The target was a HicA family toxin, from a type II toxin-antitoxin system of Aquimarina sp. MAR_2010_214. Its site spanned a helical face and the neighbouring strands and loops, mixing small nonpolar patches with charged side chains.

Target sequence: MKQEGIYSVAQLAAYLKSEAYHLTYRQGSNDAYYNPRNRQYIFIPIFHERLLSKEEIIELFTESKATDLPPELEYHRFTLYLHAR

Starting nanobody (VHH): QVQLQESGGGLVQAGGSLRLSCAVSGSIFSRLVVGWYRQAPGKQREFVASISINGRAGYRDSVKGRFTISRDNAKNTVYLQMNSLKPEDTAVYYCNADDPDAYLTGRTEEYWGQGTQVTVSS

Predicted starting complex, target first:
């Protein structure tokens, strides 16, 4: 079932993996995903069933500086990935 | 049931070129993220290059501009073109594949080849 604006950590992780981010290490309650194109890390909560709002996902993208696109466009690409699934 | 087989390694003089291939069996190739890692004796395995499901390539800094990763979905194969090879590129090169869709169900599915030796003489 696809829902606008609320997504699981698992869905975000799948998207990052599809864009060739590397799950590297765990720090506290987060997993670090490495983007080899800009060599930055995004930290994602470890509990895969946790739900994230659109605003929370955009904030993760914004604070990480690890996205290939501006955070809101990265979010849109994330939603396109999920809707094609 | 995904299996990876590397080929194309060998002995080459510094400044030379090699092309590695990673043949991927199975029906899910087009949704796999594929990458190359390498390991020299006594060192940790290190990332070399990767290519996303949409063809976006990323590289280790030390190989950027010299190595090119590409994929051919019709042949279920990923290539690593290695130019301007240096002795420090000597290693066993491993193909790696990751299935992002497994993450949608809370799983990880990662696959490795057996490796191919690349030796660059000075």
């Amino acid at each position: 079932m696809k829902q606008e604006g609320i997504y699981s950590v698992a869905q975000l992780a799948a998207y990052l993996k599809s864009e060739a981010y590397h799950l590297t290490y765990r720090q506290g309650s987060n997993d670090a995903y490495y983007n080899p194109r800009n060599r930055q890390y995004i930290f994602i909560p470890i509990f895969h069933e946790r739900l994230l709002s659109k605003e929370e996902i955009i904030e993760l993208f914004t604070e990480s500086k690890a996205t290939d696109l501006p955070p809101e466009l990265e979010y849109h690409r994330f939603t396109l990935y999920l809707h094609a699934r | 049931q995904v299996q990876l087989q590397e080929s194309g390694g060998g002995l080459v003089q510094a400044g030379g070129s090699l092309r590695l291939s990673c043949a991927v069996s199975g029906s899910i190739f087009s949704r796999l993220v594929v990458g190359w890692y390498r390991q020299a004796p006594g060192k940790q395995r290190e990332f070399v290059a990767s290519i996303s499901i949409n063809g976006r390539a990323g590289y280790r800094d030390s190989v950027k501009g010299r190595f090119t990763i590409s994929r051919d979905n019709a042949k279920n194969t990923v290539y690593l073109q290695m130019n301007s090879l240096k002795p420090e590129d000597t290693a066993v090169y491993y193909c790696n594949a990751d299935d992002p869709d497994a993450y949608l169900t809370g799983r990880t599915e990662e696959y490795w080849g057996q490796g191919t030796q690349v030796t660059v003489s000075s």

Nothing was measured: the structures were predicted, and every outcome rests on a computed assessment of the interface. Numbering runs sequentially along each chain, without an antibody scheme. Each variant was built on the reference, the best design so far, and its edits were dropped unless it became the new reference.

The first variant was P100->E + D101->E, in CDR3. P100 had rested on target K17 and S18, while D101 hydrogen-bonded to Y81 and paired with R85. The prediction was a large downgrade in binding, with no reliable pose. Losing proline's rigidity may have loosened the loop.

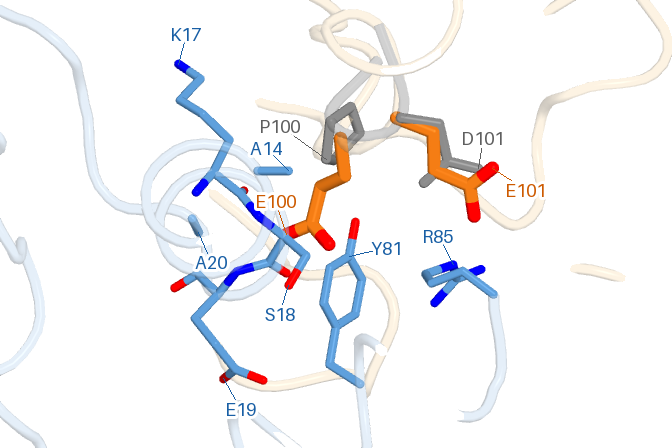
P100->E + D101->E overlaid on the earlier pose near target K17, S18, Y81 and R85, with old side chains gray, new ones orange and target residues blue. Here and below, any dashes link polar atoms that lie close in one sampled model; the discussion ignores those that don't recur across predictions.

In R56->Q + Y103->F, CDR2's R56 had formed a salt bridge with target E19, close to R37 and R77, and CDR3's Y103 had lain against A13, A14 and K17. The modelled complex bound far less tightly than the reference. Its geometry was uncertain, but the edits removed a charge and a hydroxyl, and either could have mattered.

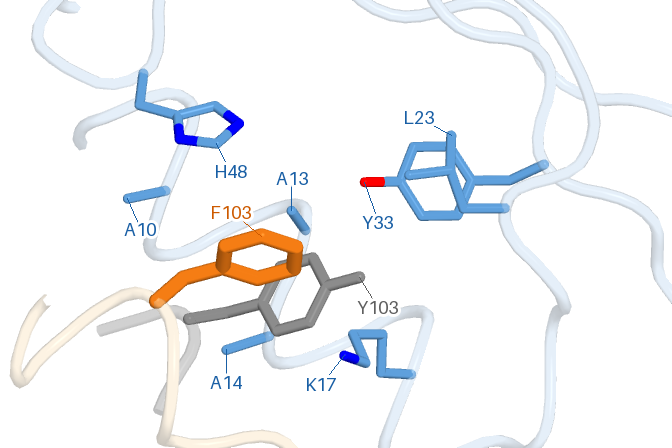
Y103->F beside target A13, A14, K17 and Y33.

I53->T + A57->T changed CDR2, where I53 had touched target S18 and Y81 and shared a backbone hydrogen bond with S18, and A57 had grazed R37. The nanobody was predicted to bind more weakly. No dependable pose emerged to explain why.

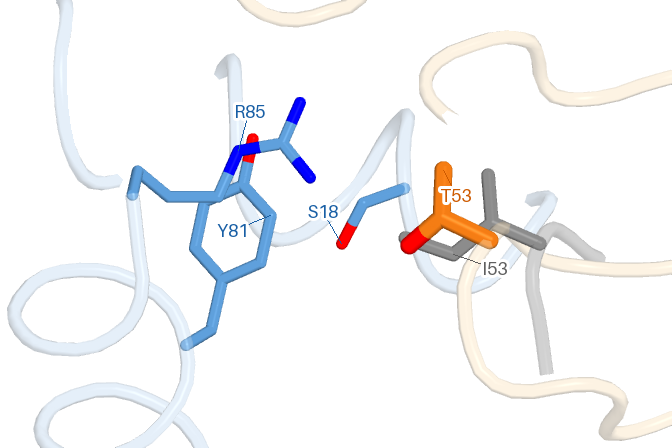
I53->T near target S18, Y81 and R85.

I53->T + D101->E combined edits at the residues touching target S18, Y81 and R85. This made for a worse predicted binder. T53 kept the backbone bond and gained another to the S18 backbone, but left Y81, while E101 only brushed R85. Keeping the negative charge was apparently not enough to preserve aspartate's contacts.

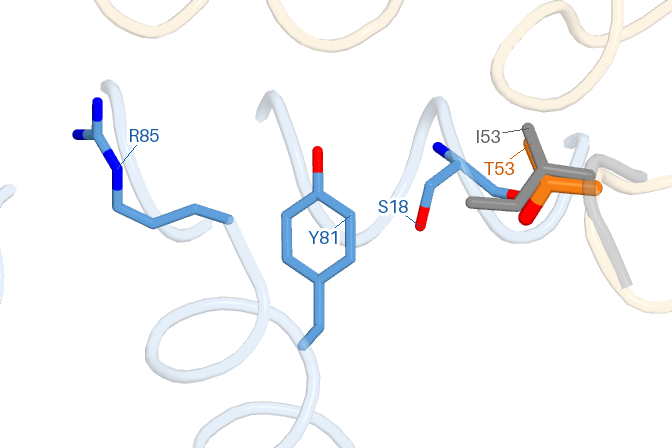
I53->T with target S18, Y81 and R85.

N54->H + R56->W replaced CDR2's hydrogen bond and salt bridge partners for target E19. In the model, the change severely impaired binding and left no trustworthy pose. The rings probably suited that carboxylate poorly.

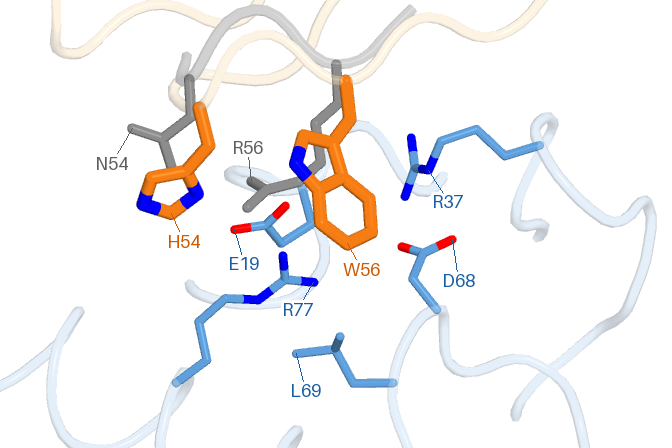
N54->H + R56->W near target E19, R37, D68 and R77.

R56->S + Y103->F returned to the arginine at target E19 and the tyrosine over A13, A14 and K17. It amounted to a steep downgrade in predicted binding, with the placement unresolved. Serine offered neither arginine's reach nor its charge, though the tyrosine edit could have contributed.

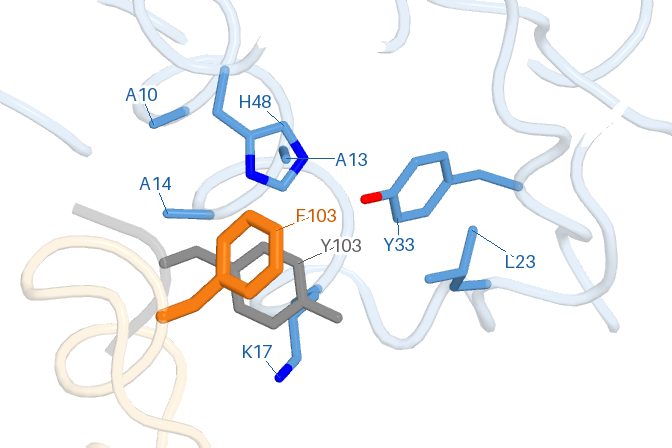
Y103->F among target A13, A14, K17 and L23.

R56->Y + P100->W put aromatics at the contacts with target E19 and with K17 and S18. This complex was computed to be much looser than the reference. Without a credible pose, lost charge and crowding were both plausible causes.

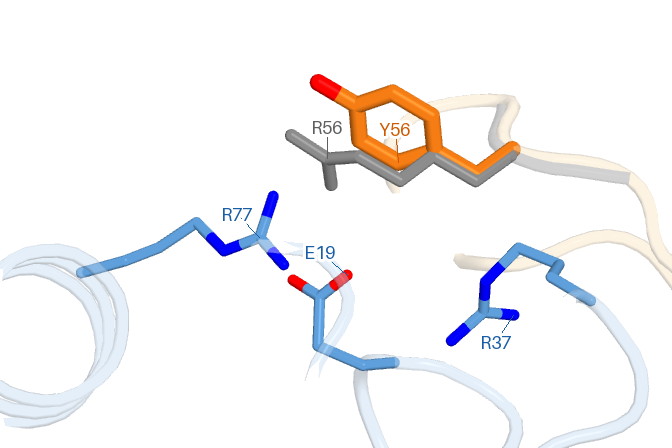
R56->Y overlaid on the earlier pose near target E19, R37 and R77.

S52->H + R56->H altered CDR2 residues that had both pressed against target E19. Expected binding was far weaker, and the model settled on no pose. Histidine is bulkier than serine and mostly uncharged at neutral pH, so it may have fitted neither role.

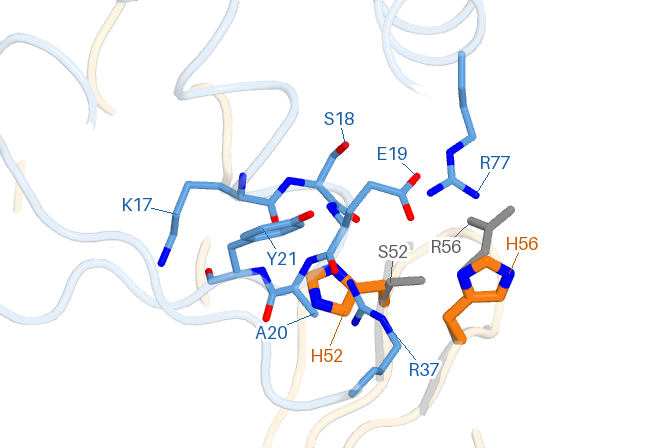
S52->H + R56->H overlaid on the earlier pose around target E19, A20, R37 and R77.

P100->Y + Y103->E changed CDR3 where it covered target A13, A14, K17 and S18. The result was a much worse predicted binder with no convincing placement. A carboxylate would plausibly be a poor cover for the alanines, and tyrosine lacked proline's constraint.

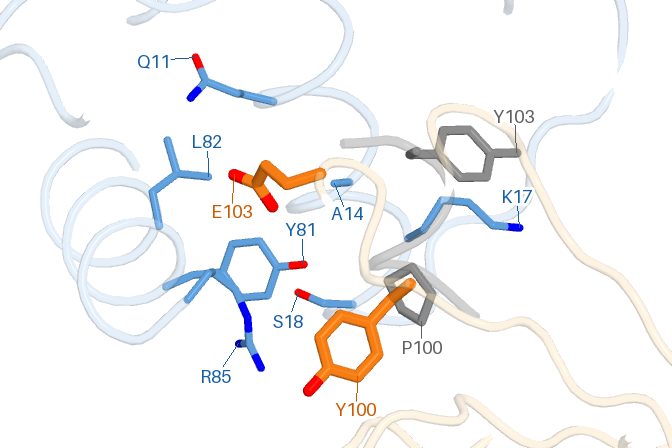
P100->Y + Y103->E overlaid on the earlier pose by target A14, K17 and S18.

N54->S + L104->V shortened the CDR2 side chain bonded to target E19 and the CDR3 side chain lying on Q11, A14 and R85. The change boosted predicted binding, and this variant became the reference. S54 kept the E19 bond, while V104 lightly touched A10 and A14. Binder S52 gained a hydrogen bond to E19, and R56 gained one to Y15, despite nearing the positive R37. Smaller side chains may have let the loops seat better.

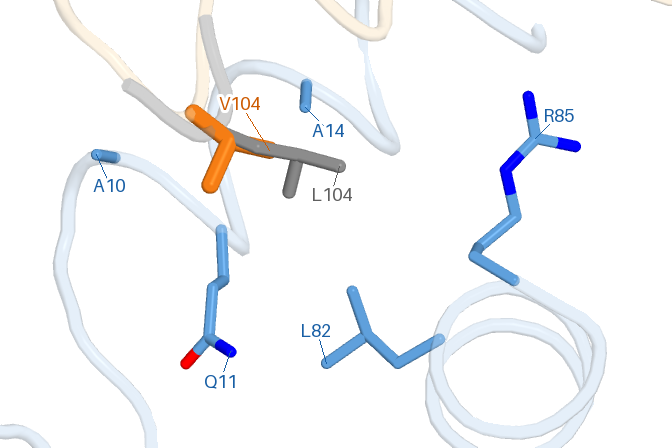
L104->V near target A10, Q11, A14 and R85.

In S50->M + S54->R, CDR2's S50 had skimmed target A20, H22 and P36, and S54 had bonded to E19. The model indicated a major downgrade in binding and gave no firm pose. There may have been too little room for the longer side chains.

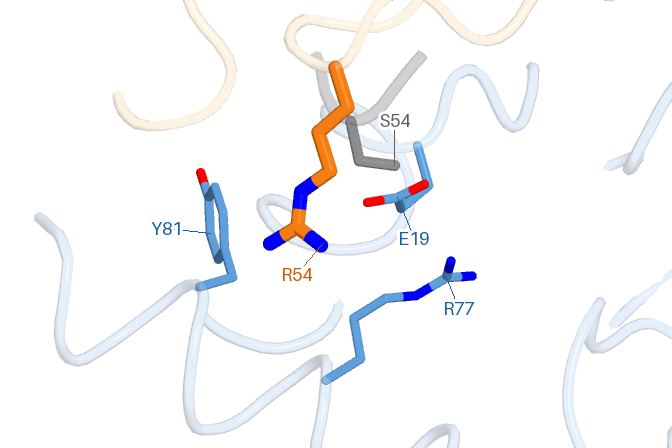
S54->R near target E19, R77 and Y81.

S54->T + P100->V introduced branched side chains at the E19 hydrogen bond and the K17 and S18 contact on the target. The predicted complex was far less tight, its arrangement uncertain. Threonine retained a hydroxyl, so its extra methyl or the loss of proline may have been responsible.

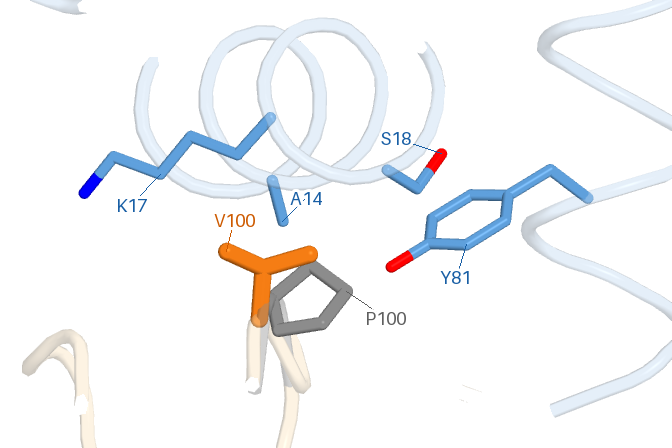
P100->V beside target A14, K17 and S18.

Next came R56->K + G106->D. In this reference, R56 bonded to target Y15 and formed salt bridges with E19, D68 and E74, while CDR3's G106 grazed H48. Predicted binding became much weaker, without a reliable pose. Lysine may have been unable to span the partners of arginine's broad guanidinium group, though replacing glycine could also have strained CDR3.

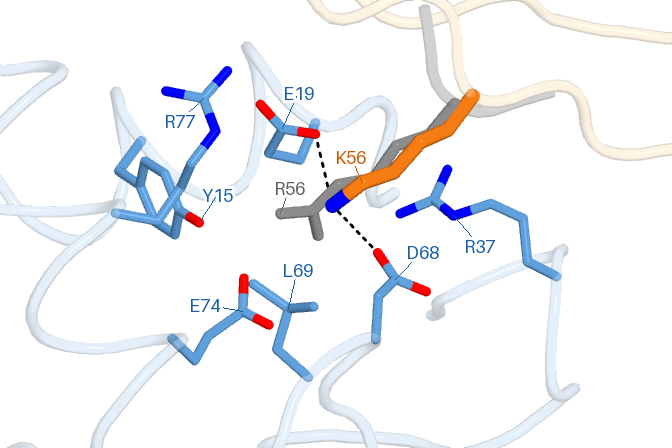
R56->K among target Y15, E19, D68 and E74.

R56->W + Y59->W changed the same arginine and a CDR2 tyrosine that had just reached target P36. This made for a far poorer binder in the model, with no clear placement. Tryptophan could not have supplied the salt bridges, a likely cost.

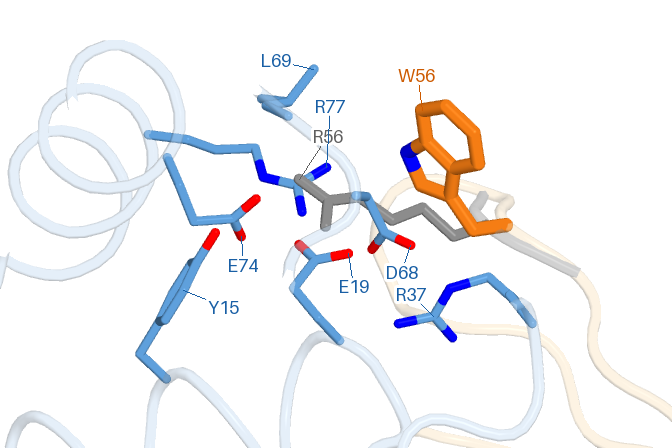
R56->W near target Y15, E19, D68 and E74.

In A57->D + E109->Y, A57 had brushed target R37, and CDR3's E109 had no steady partner. The change improved modelled binding, and the variant became the reference. D57 still only brushed R37, and Y109 grazed K17. Binder V104 settled onto A10 and A13, and Y103 gained L23 but left A14, while I53 lost Y81. A shift in CDR3 packing may explain the gain, but neither edit was tested alone.

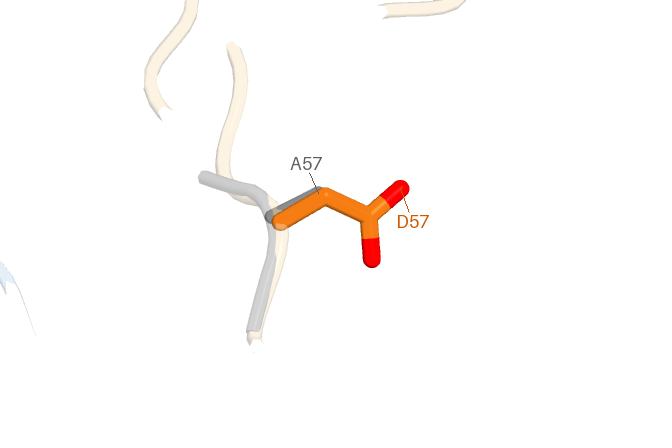
A57->D, with no target residue close enough to be drawn.

For R31->W + Y103->F, CDR1's R31 had sat near the like-charged target R85, while Y103 lay on K17 and L23 and hydrogen-bonded to target Y33. The pair was a downgrade in predicted binding. W31 packed against A84 and R85. F103 kept its packing and added A13, but could not bond to Y33. Binder I53 regained Y81, and P100 lost A14. The missing hydroxyl was a reasonable suspect, since every variant with F103 had fared worse.

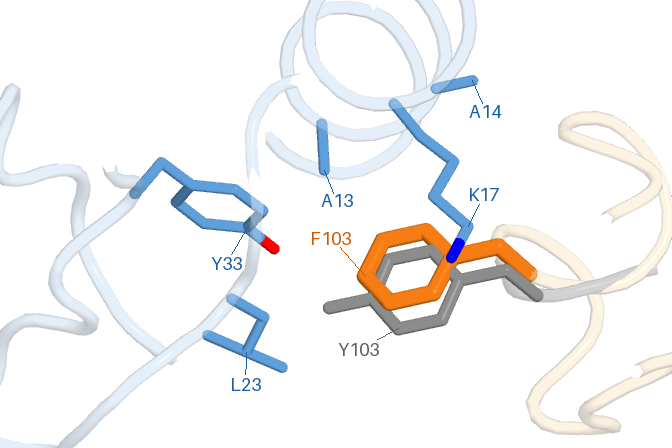
Y103->F beside target A13, K17, L23 and Y33.

S54->R + V104->L enlarged the serine bonded to target E19 and the valine resting on A10, A13 and A14. The computed complex bound far less tightly. R54 formed a salt bridge with E19 but approached the positive R77, and L104 lay on Q11 and A14. Despite some new packing elsewhere, binder S52 lost its E19 bond, and R56 lost its Y15 bond and its packing on E19. The new salt bridge seemed to come at the expense of the surrounding network.

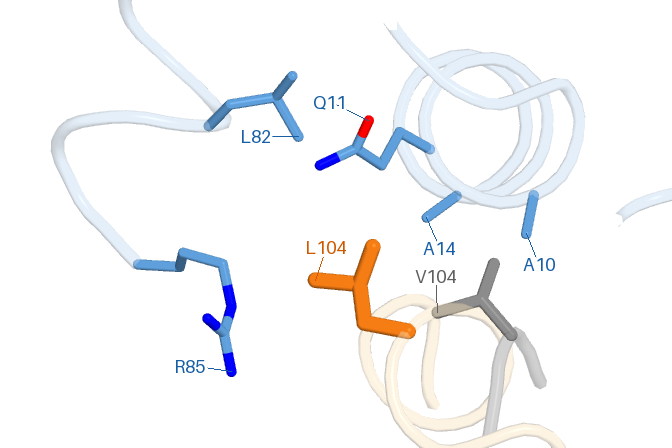
V104->L near target A10, Q11 and A14, with the old binder overlaid on the new pose.

R31->N + T108->K changed the arginine near target R85 and a CDR3 threonine with no steady contact. The nanobody was predicted to bind more strongly, and this variant became the reference. N31 barely reached R85, K108 found no lasting partner, and binder Y103 gained packing on H48. Relief of charge repulsion was plausible, but the earlier W31 variant had also removed that charge and fared worse, so the cause remained open.

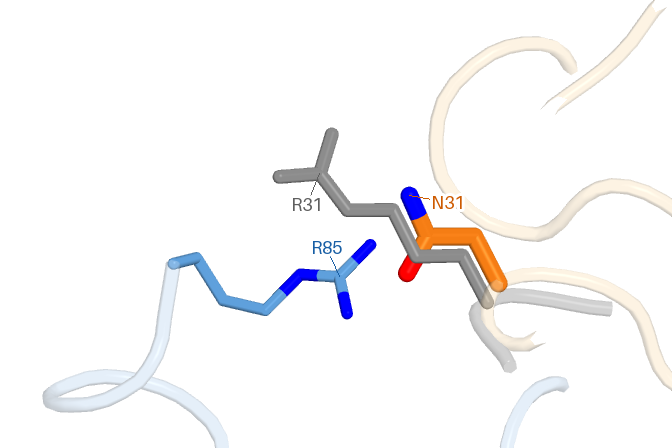
R31->N near target R85.

That variant was the best overall, carrying R31->N + N54->S + A57->D + L104->V + T108->K + E109->Y. It had a confidently modelled interface and far better predicted binding than the start.

Final sequence: QVQLQESGGGLVQAGGSLRLSCAVSGSIFSNLVVGWYRQAPGKQREFVASISISGRDGYRDSVKGRFTISRDNAKNTVYLQMNSLKPEDTAVYYCNADDPDAYVTGRKYEYWGQGTQVTVSS

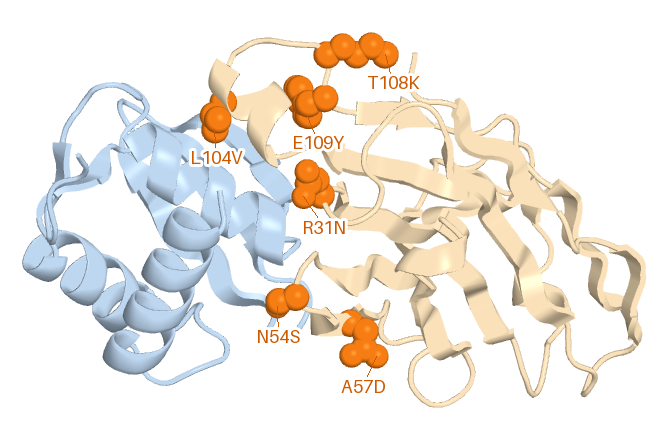
The final complex, with the target pale blue, the binder pale orange and side chains that differ from the start as orange spheres.

Although paired edits left individual contributions uncertain, the predictions favored a compact polar network around target E19: serines at binder positions 52 and 54, and an arginine at 56 that also reached Y15, D68 and E74. Beside it, binder I53 held S18 through backbone bonding and packing. In CDR3, they favored proline at 100 and valine at 104 against the alanine-rich helix, aspartate at 101 for Y81 and R85, and tyrosine at 103 with its hydroxyl on target Y33. Binder D98 and Y109 engaged K17, while V33, F47 and D61, never edited, covered target A20, H22, P36 and R39. The changes to avoid were bulky residues crowding E19 and replacements of R56, P100, D101 or Y103, where even conservative edits appeared only in variants predicted to bind less well.